The target is glycerol-3-phosphate cytidylyltransferase.

Target sequence: MKIGVYPMVADILHTVHVIAIEEAKKQCDYLIVALHCCPNYKNPVQTIYERYMQLRAIKYVDEVIPYENINDVENMLRSLCFDIYFLGEDYKDKDWECRDVVVGLGKEIVYLSRQHIYSSTNLKKRIVSHQVGE

Starting nanobody, numbered sequentially along the chain: EVQLVESGGGLVQPGGSLRLSCAASGGTISNSRMGWFRQAPGKEREFVAAIIVIGDKTAYADSVKGRFTISADNSKNTAYLQMNSLKPEDTAVYYCAKLRFLGKFDWGQGTLVTVSS

Here is the predicted structure of the unmutated complex.
Amino acid sequence: MKIGVYPMVADILHTVHVIAIEEAKKQCDYLIVALHCCPNYKNPVQTIYERYMQLRAIKYVDEVIPYENINDVENMLRSLCFDIYFLGEDYKDKDWECRDVVVGLGKEIVYLSRQHIYSSTNLKKRIVSHQVGE
Amino acid sequence: EVQLVESGGGLVQPGGSLRLSCAASGGTISNSRMGWFRQAPGKEREFVAAIIVIGDKTAYADSVKGRFTISADNSKNTAYLQMNSLKPEDTAVYYCAKLRFLGKFDWGQGTLVTVSS
């Protein structure tokens, strides 16, 4: 059984997230979404409960595991017995936080291509512009 | 919350073997992810081994791969760590762990393993 892990914040879940998640599921037998509860670098609009419930409703997601901080996620990753780690392609040339742990475990890393230009930030801007324009 | 109690630690000579046990109470280890960590004096706690209790999927730290074997027995609600070809570098307090919600672990109290002549 090939276990995949895909970390995300999943604020305002929409089409681009679902497409990426489907692409990840095609490459593993069991897909875990590691849900970042309280990212230091973001201020999610949705609560952790809202984000969790949205993710668990996606048919390609086999399990959602929330985590609060870096120490928790690093220990969690070591204990999940996973095979493949997914990231958005935008992280390919960046020093993403759990990189040392994942590389040290010798696991496959797959960067998922972005099929769409939409992001949670862009979607929020579109909503505001729509309200003002009307 | 699950309570975890380790046993089987002790003094052993280099090249020897020990089997650690982790008995769980207050909940089942079925459908759980169980692990062993260790901490030598003055060092950070480090990962040793993990198992998904249902299924045969395991993971090991490079330093113990081929020498240590993690296992679980659902009927006894117990996880095990078989440690073979022990080295002085394996001297540490060994902790059993069960992954729970929010990426947190339930931890045992630890059992001391000393590998010395």

Every structure and binding outcome here is a computed prediction, and none has been measured.

## I52F

Ile52, in the binder's CDR2, rests against the target's Cys81. With phenylalanine there, the variant ranks better and becomes the parent. The ring keeps Cys81 and also reaches the target's Ile3 and Tyr30, probably covering more of this nonpolar patch, although binder Lys57 loses touch with Cys81.

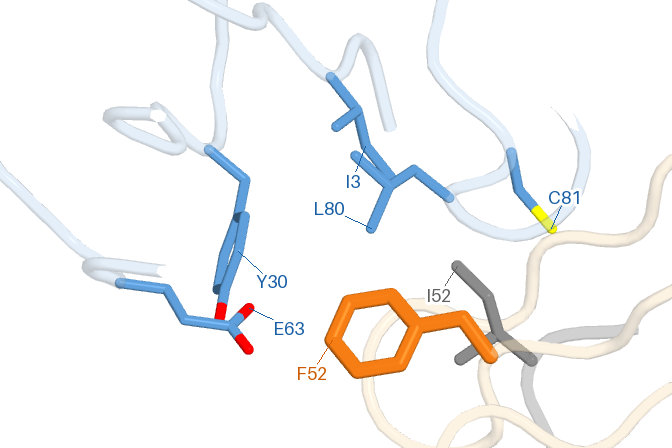
I52F beside Ile3, Tyr30 and Cys81, with the old side chain gray, the new one orange and target residues blue. Only one of the repeated predictions is pictured each time, with dashes for its possible hydrogen bonds; the text follows the consensus of the predictions, so the two can differ.

## R33Y/F105L

Arg33 in CDR1 forms a salt bridge with the target's Glu63 and leans on Leu80, while Phe105 in CDR3 lies against the target's helical Asn75 and Ser79. Changing both makes the variant rank far worse. No reliable binding pose emerges, so there are no new contacts to interpret, and neither edit can be blamed individually.

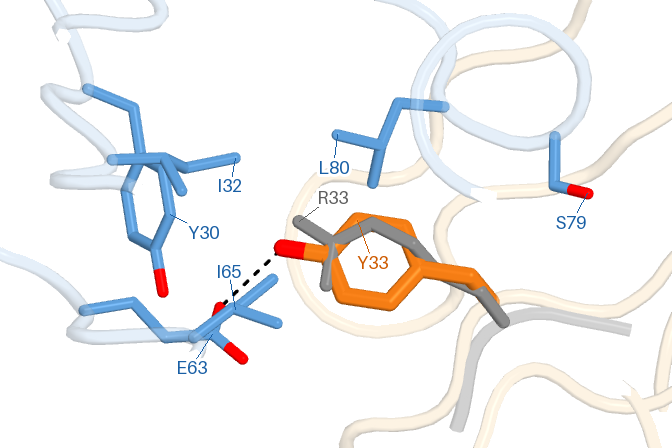
R33Y near the target's Ile32, Glu63, Ile65 and Leu80.

## R33W

Here Arg33, the binder's link to target Glu63 and Leu80, changes alone. Predicted affinity decreases sharply. Tryptophan touches the target's Ile32, Glu63, Ile65, Ser79 and Leu80, and hydrogen bonds to the Leu80 backbone. That broad contact apparently cannot make up for leaving Glu63 without its polar partner.

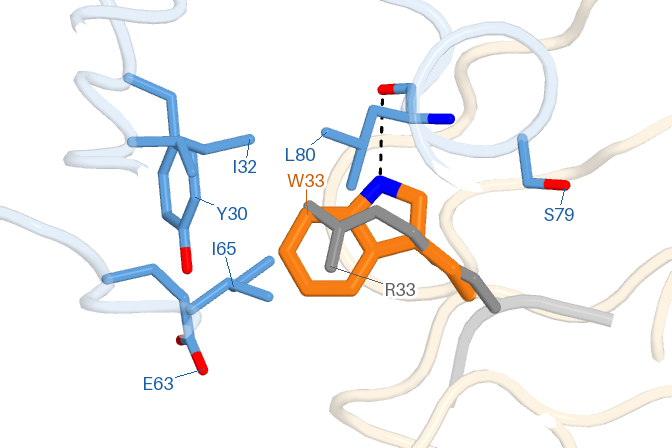
R33W among the target's Ile32, Glu63, Ile65, Ser79 and Leu80.

## F52Q

The parent's Phe52 spans the target's Ile3, Tyr30 and Cys81. Glutamine in its place is predicted to bind more weakly. It only grazes Ile3, Leu80 and Cys81, though binder Lys57 regains Cys81. A flexible, polar side chain seems a poor cover for this greasy surface.

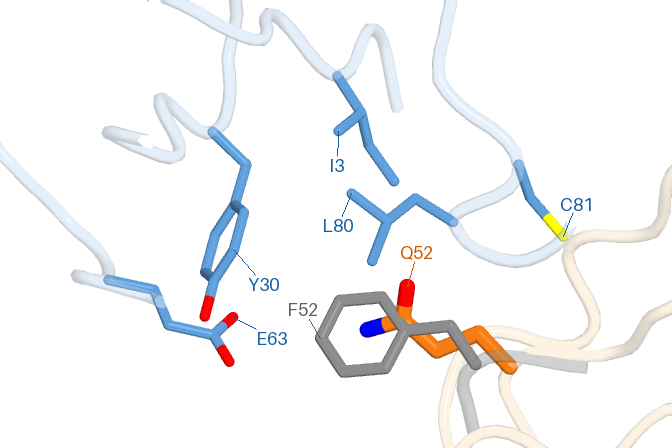
F52Q near the target's Ile3, Tyr30, Leu80 and Cys81.

## R33Y/G55L

Binder Arg33 still pairs with target Glu63, and Gly55 in CDR2 only brushes target Met1. This double edit is computed to be favorable and is carried forward. Tyr33 hydrogen bonds to Glu63 while nestling against the target's Ile32, Ile65 and Leu80, and Leu55 meets Met1 and Tyr30. Elsewhere in the binder, Lys57 picks up Cys81 and Phe52 lets go of Ile3.

Both edits add nonpolar contact, so the credit cannot be divided. Since tyrosine is tolerated here, F105L becomes the likelier culprit in the earlier pair.

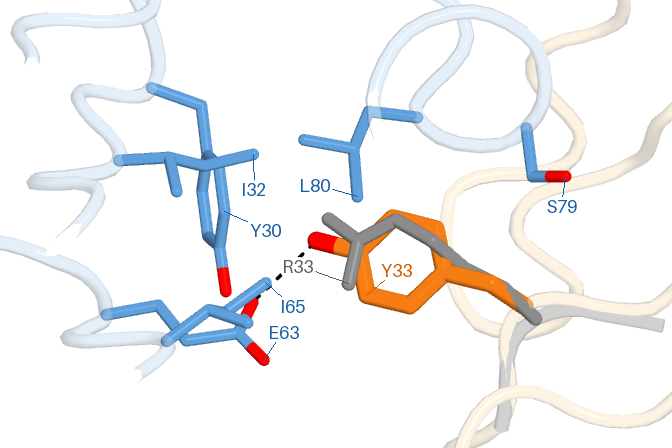
R33Y with the target's Ile32, Glu63, Ile65 and Leu80.

## Y33L

The parent's Tyr33 combines a hydrogen bond to target Glu63 with contacts to Ile32, Ile65 and Leu80. Swapping it for leucine gives a variant predicted to bind far worse. Leu33 reaches only the target's Ser79 and Leu80. Together with the tryptophan result, this suggests that the position needs a polar tip for Glu63, which arginine and tyrosine both supply.

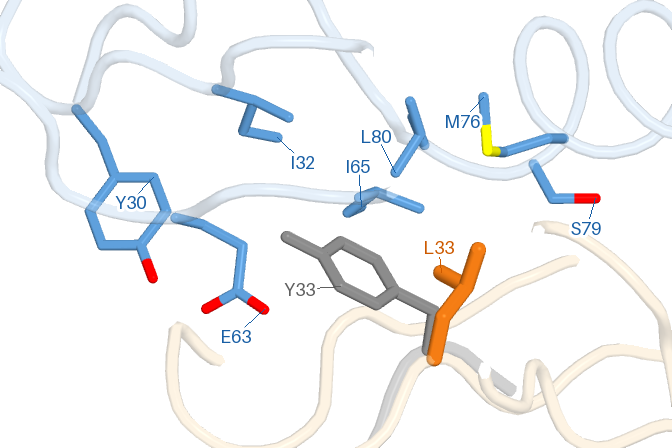
Y33L near the target's Glu63, Ser79 and Leu80.

## T58M

Thr58 in CDR2 makes only glancing contact with the target's Cys81. Methionine leaves predicted affinity about the same, and the parent stays. The longer side chain still just skims Cys81, so its extra length seems to find little to hold.

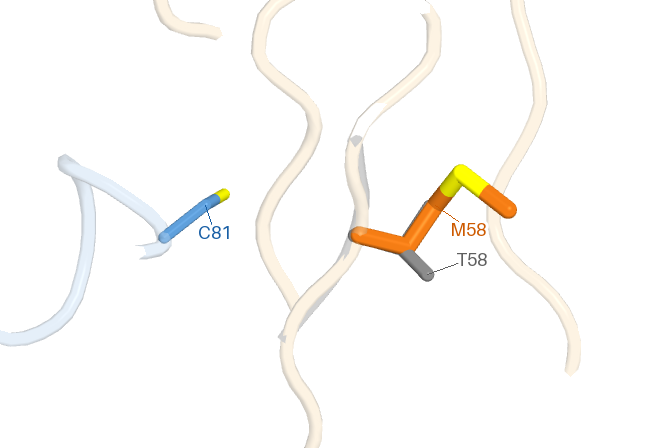
T58M beside the target's Cys81.

## L99V

Leu99 in CDR3 sits against the target's helical Met76. The valine variant ranks much worse. Val99 still touches Met76, and binder Phe101 gains contact with target Pro66, so the contacts do not explain the drop. A shorter, beta-branched side chain may fill the space less snugly.

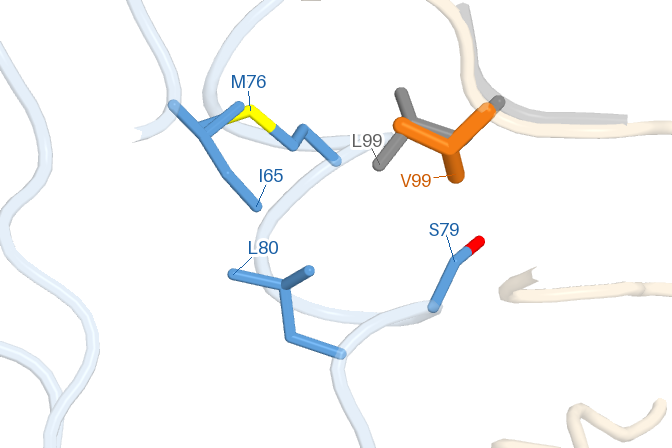
L99V near the target's Ile65, Met76, Ser79 and Leu80.

## I54R

Ile54 in CDR2 has no lasting contact with the target. With arginine, predicted affinity increases, and this variant is the new parent. Arg54 both lies against the target's Tyr30 and hydrogen bonds to it, probably helped by its length and polar end. Binder Phe101 also gains target Pro66, while Lys57 loses a hydrogen bond to the backbone of target Met1.

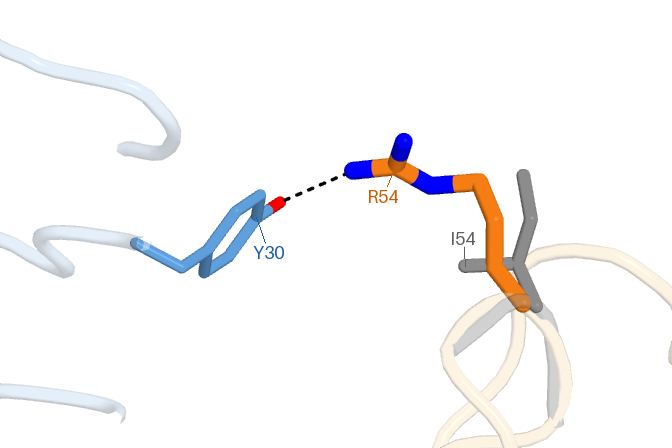
I54R beside the target's Tyr30.

## F52D

In this parent, Phe52 rests on the target's Tyr30. Aspartate there is computed to be strongly unfavorable. It loses Tyr30 and scarcely reaches the target's Cys81. As with glutamine, nonpolar cover is gone, and placing a negative charge in this patch probably adds to the cost.

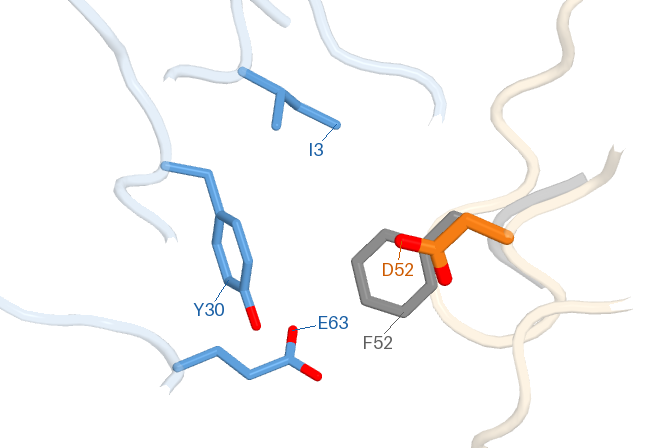
F52D near the target's Ile3, Tyr30 and Glu63.

## R100G

Arg100 in CDR3 has no consistent partner on the target. Removing its side chain leaves the ranking essentially unchanged, and the edit is not kept. Gly100 makes no steady contact either, which suggests that the arginine contributes little. Binder Arg54 stops lying against target Tyr30, at no evident cost.

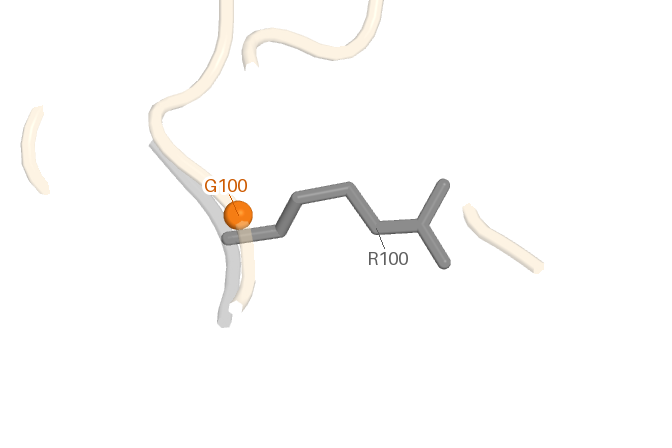
R100G, with no target residue close enough to draw.

## K57R/L102F

Lys57 in CDR2 touches the target's Ile3 and Cys81, hydrogen bonds to the Cys81 backbone and forms a salt bridge with Asp83. Leu102 in CDR3 touches target Glu68 and shares a backbone hydrogen bond with Pro66. The variant is predicted to bind about as well as the parent, which stands.

Arg57 keeps Ile3 and Asp83 but trades Cys81 for the backbone of target Met1. Phe102 keeps leucine's contacts and adds packing with the target's Cys37 and Pro66. Binder Phe101 reaches target Tyr52, while binder Lys104 loses its salt bridge to Glu68. Gains and losses may simply cancel.

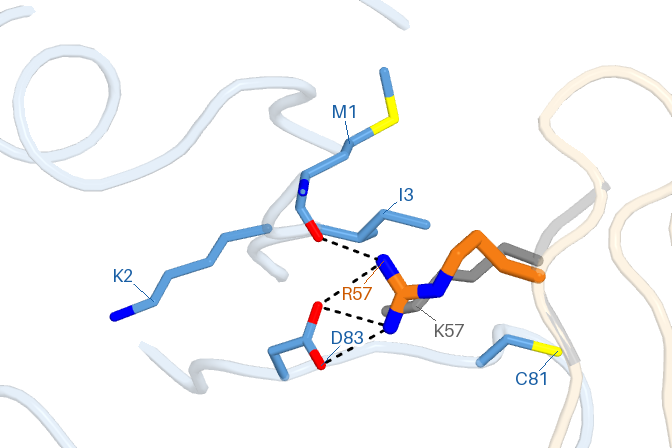
K57R near the target's Met1, Ile3, Cys81 and Asp83.

## F105S

The binder's Phe105 lies across Asn75, Met76 and Ser79 on the target helix. Serine brings a large decrease in predicted affinity. It holds none of those contacts, and distant ones shift too: binder Tyr33 leaves target Glu63, which pairs with binder Arg54 instead. The ring probably steadies the whole pose, consistent with the suspicion about F105L.

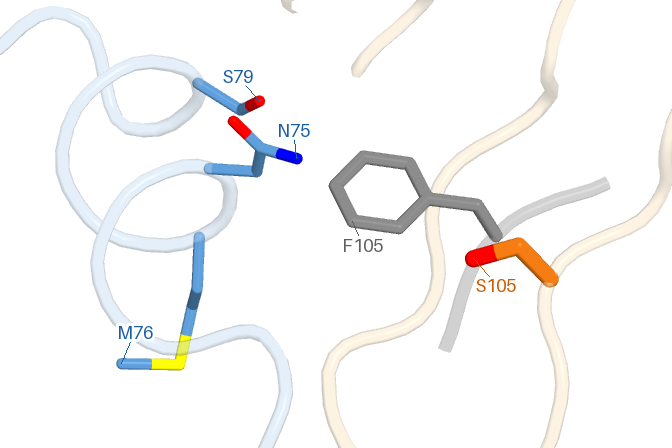
F105S beside the target's Asn75, Met76 and Ser79.

## S32A

Ser32 in CDR1 does not steadily touch the target. The alanine variant ranks about level with the parent and is not adopted. Ala32 is also out of contact, so the hydroxyl appears to matter little.

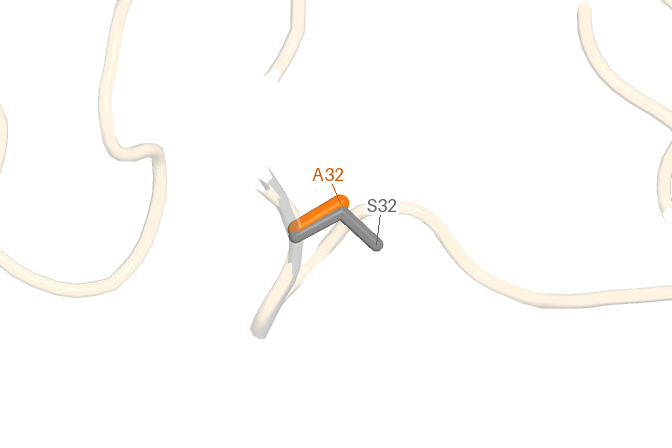
S32A, with no target residue near enough to show.

## Y33R/L55G

These edits restore two starting residues, replacing Tyr33, with its hydrogen bond to target Glu63, and Leu55, which touches target Met1 and Tyr30. The variant is predicted to bind worse. Arg33 recovers the Glu63 salt bridge and meets the target's Ser79 and Leu80, but misses Ile32 and Ile65. Gly55 hardly reaches Met1. Lost nonpolar contact is the likely cause, though the two positions again cannot be separated.

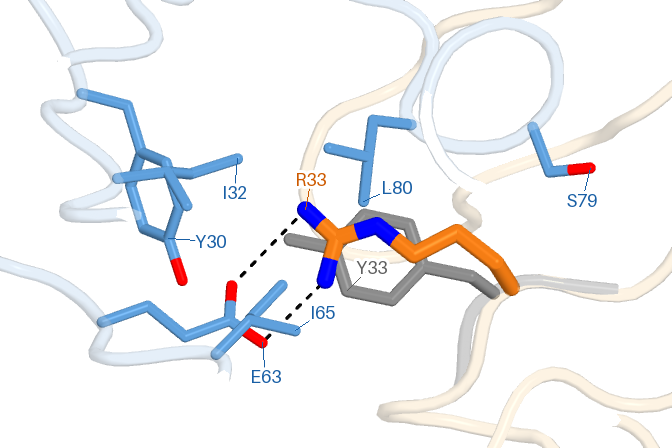
Y33R near the target's Ile32, Glu63, Ile65 and Leu80.

## G103T

Gly103 in CDR3 makes a backbone-to-backbone hydrogen bond with the target's Pro66. Threonine is computed to be unfavorable. It touches the target's Tyr67 and Met76, but the hydrogen bond disappears, and binder Arg54 no longer lies against target Tyr30. Glycine may allow a close backbone approach that a branched side chain prevents.

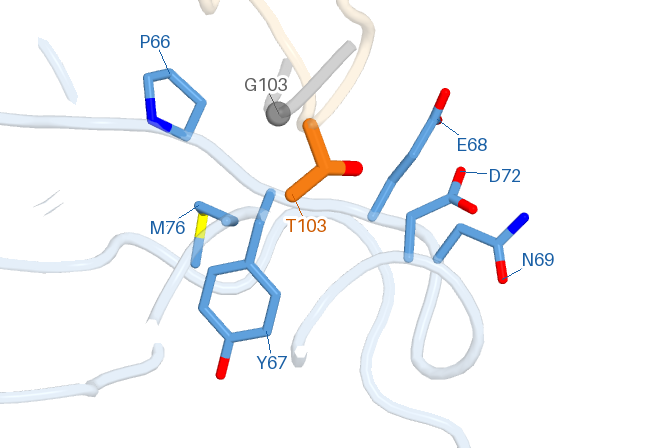
G103T near the target's Pro66, Tyr67 and Met76.

## What the target wants

The best design carries R33Y/I52F/I54R/G55L. It ranks far better than the start, and its predicted interface is confident.

Final sequence: EVQLVESGGGLVQPGGSLRLSCAASGGTISNSYMGWFRQAPGKEREFVAAIFVRLDKTAYADSVKGRFTISADNSKNTAYLQMNSLKPEDTAVYYCAKLRFLGKFDWGQGTLVTVSS

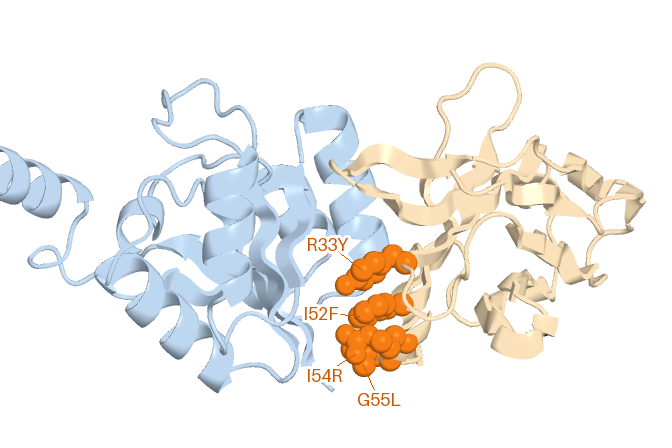
The final complex, with the target pale blue, the binder pale orange and side chains that differ from the start as orange spheres.

At binder position 33, the predictions favor a side chain whose tip can bond to target Glu63. Tyrosine does this while covering Ile32, Ile65 and Leu80, although its advantage over arginine is seen only alongside Leu55. Around the target's Tyr30, they favor an aromatic ring at binder position 52 and arginine at 54, with Leu55 extending the contact to Met1.

In CDR3, the predictions favor keeping Leu99 and Phe105 against the target's Met76 helix, and Gly103 for its backbone bond to Pro66. The binder's Lys57 and Lys104 pair with target Asp83 and Glu68, and framework Phe37 and Phe47 meet target Asn75 and Arg78, though none of these is tested alone. Binder positions 32, 58 and 100 seem indifferent to the edits tried.

The predictions argue against leucine or tryptophan at binder position 33, polar or acidic residues at 52, smaller side chains at 99 and 105, and added bulk at 103.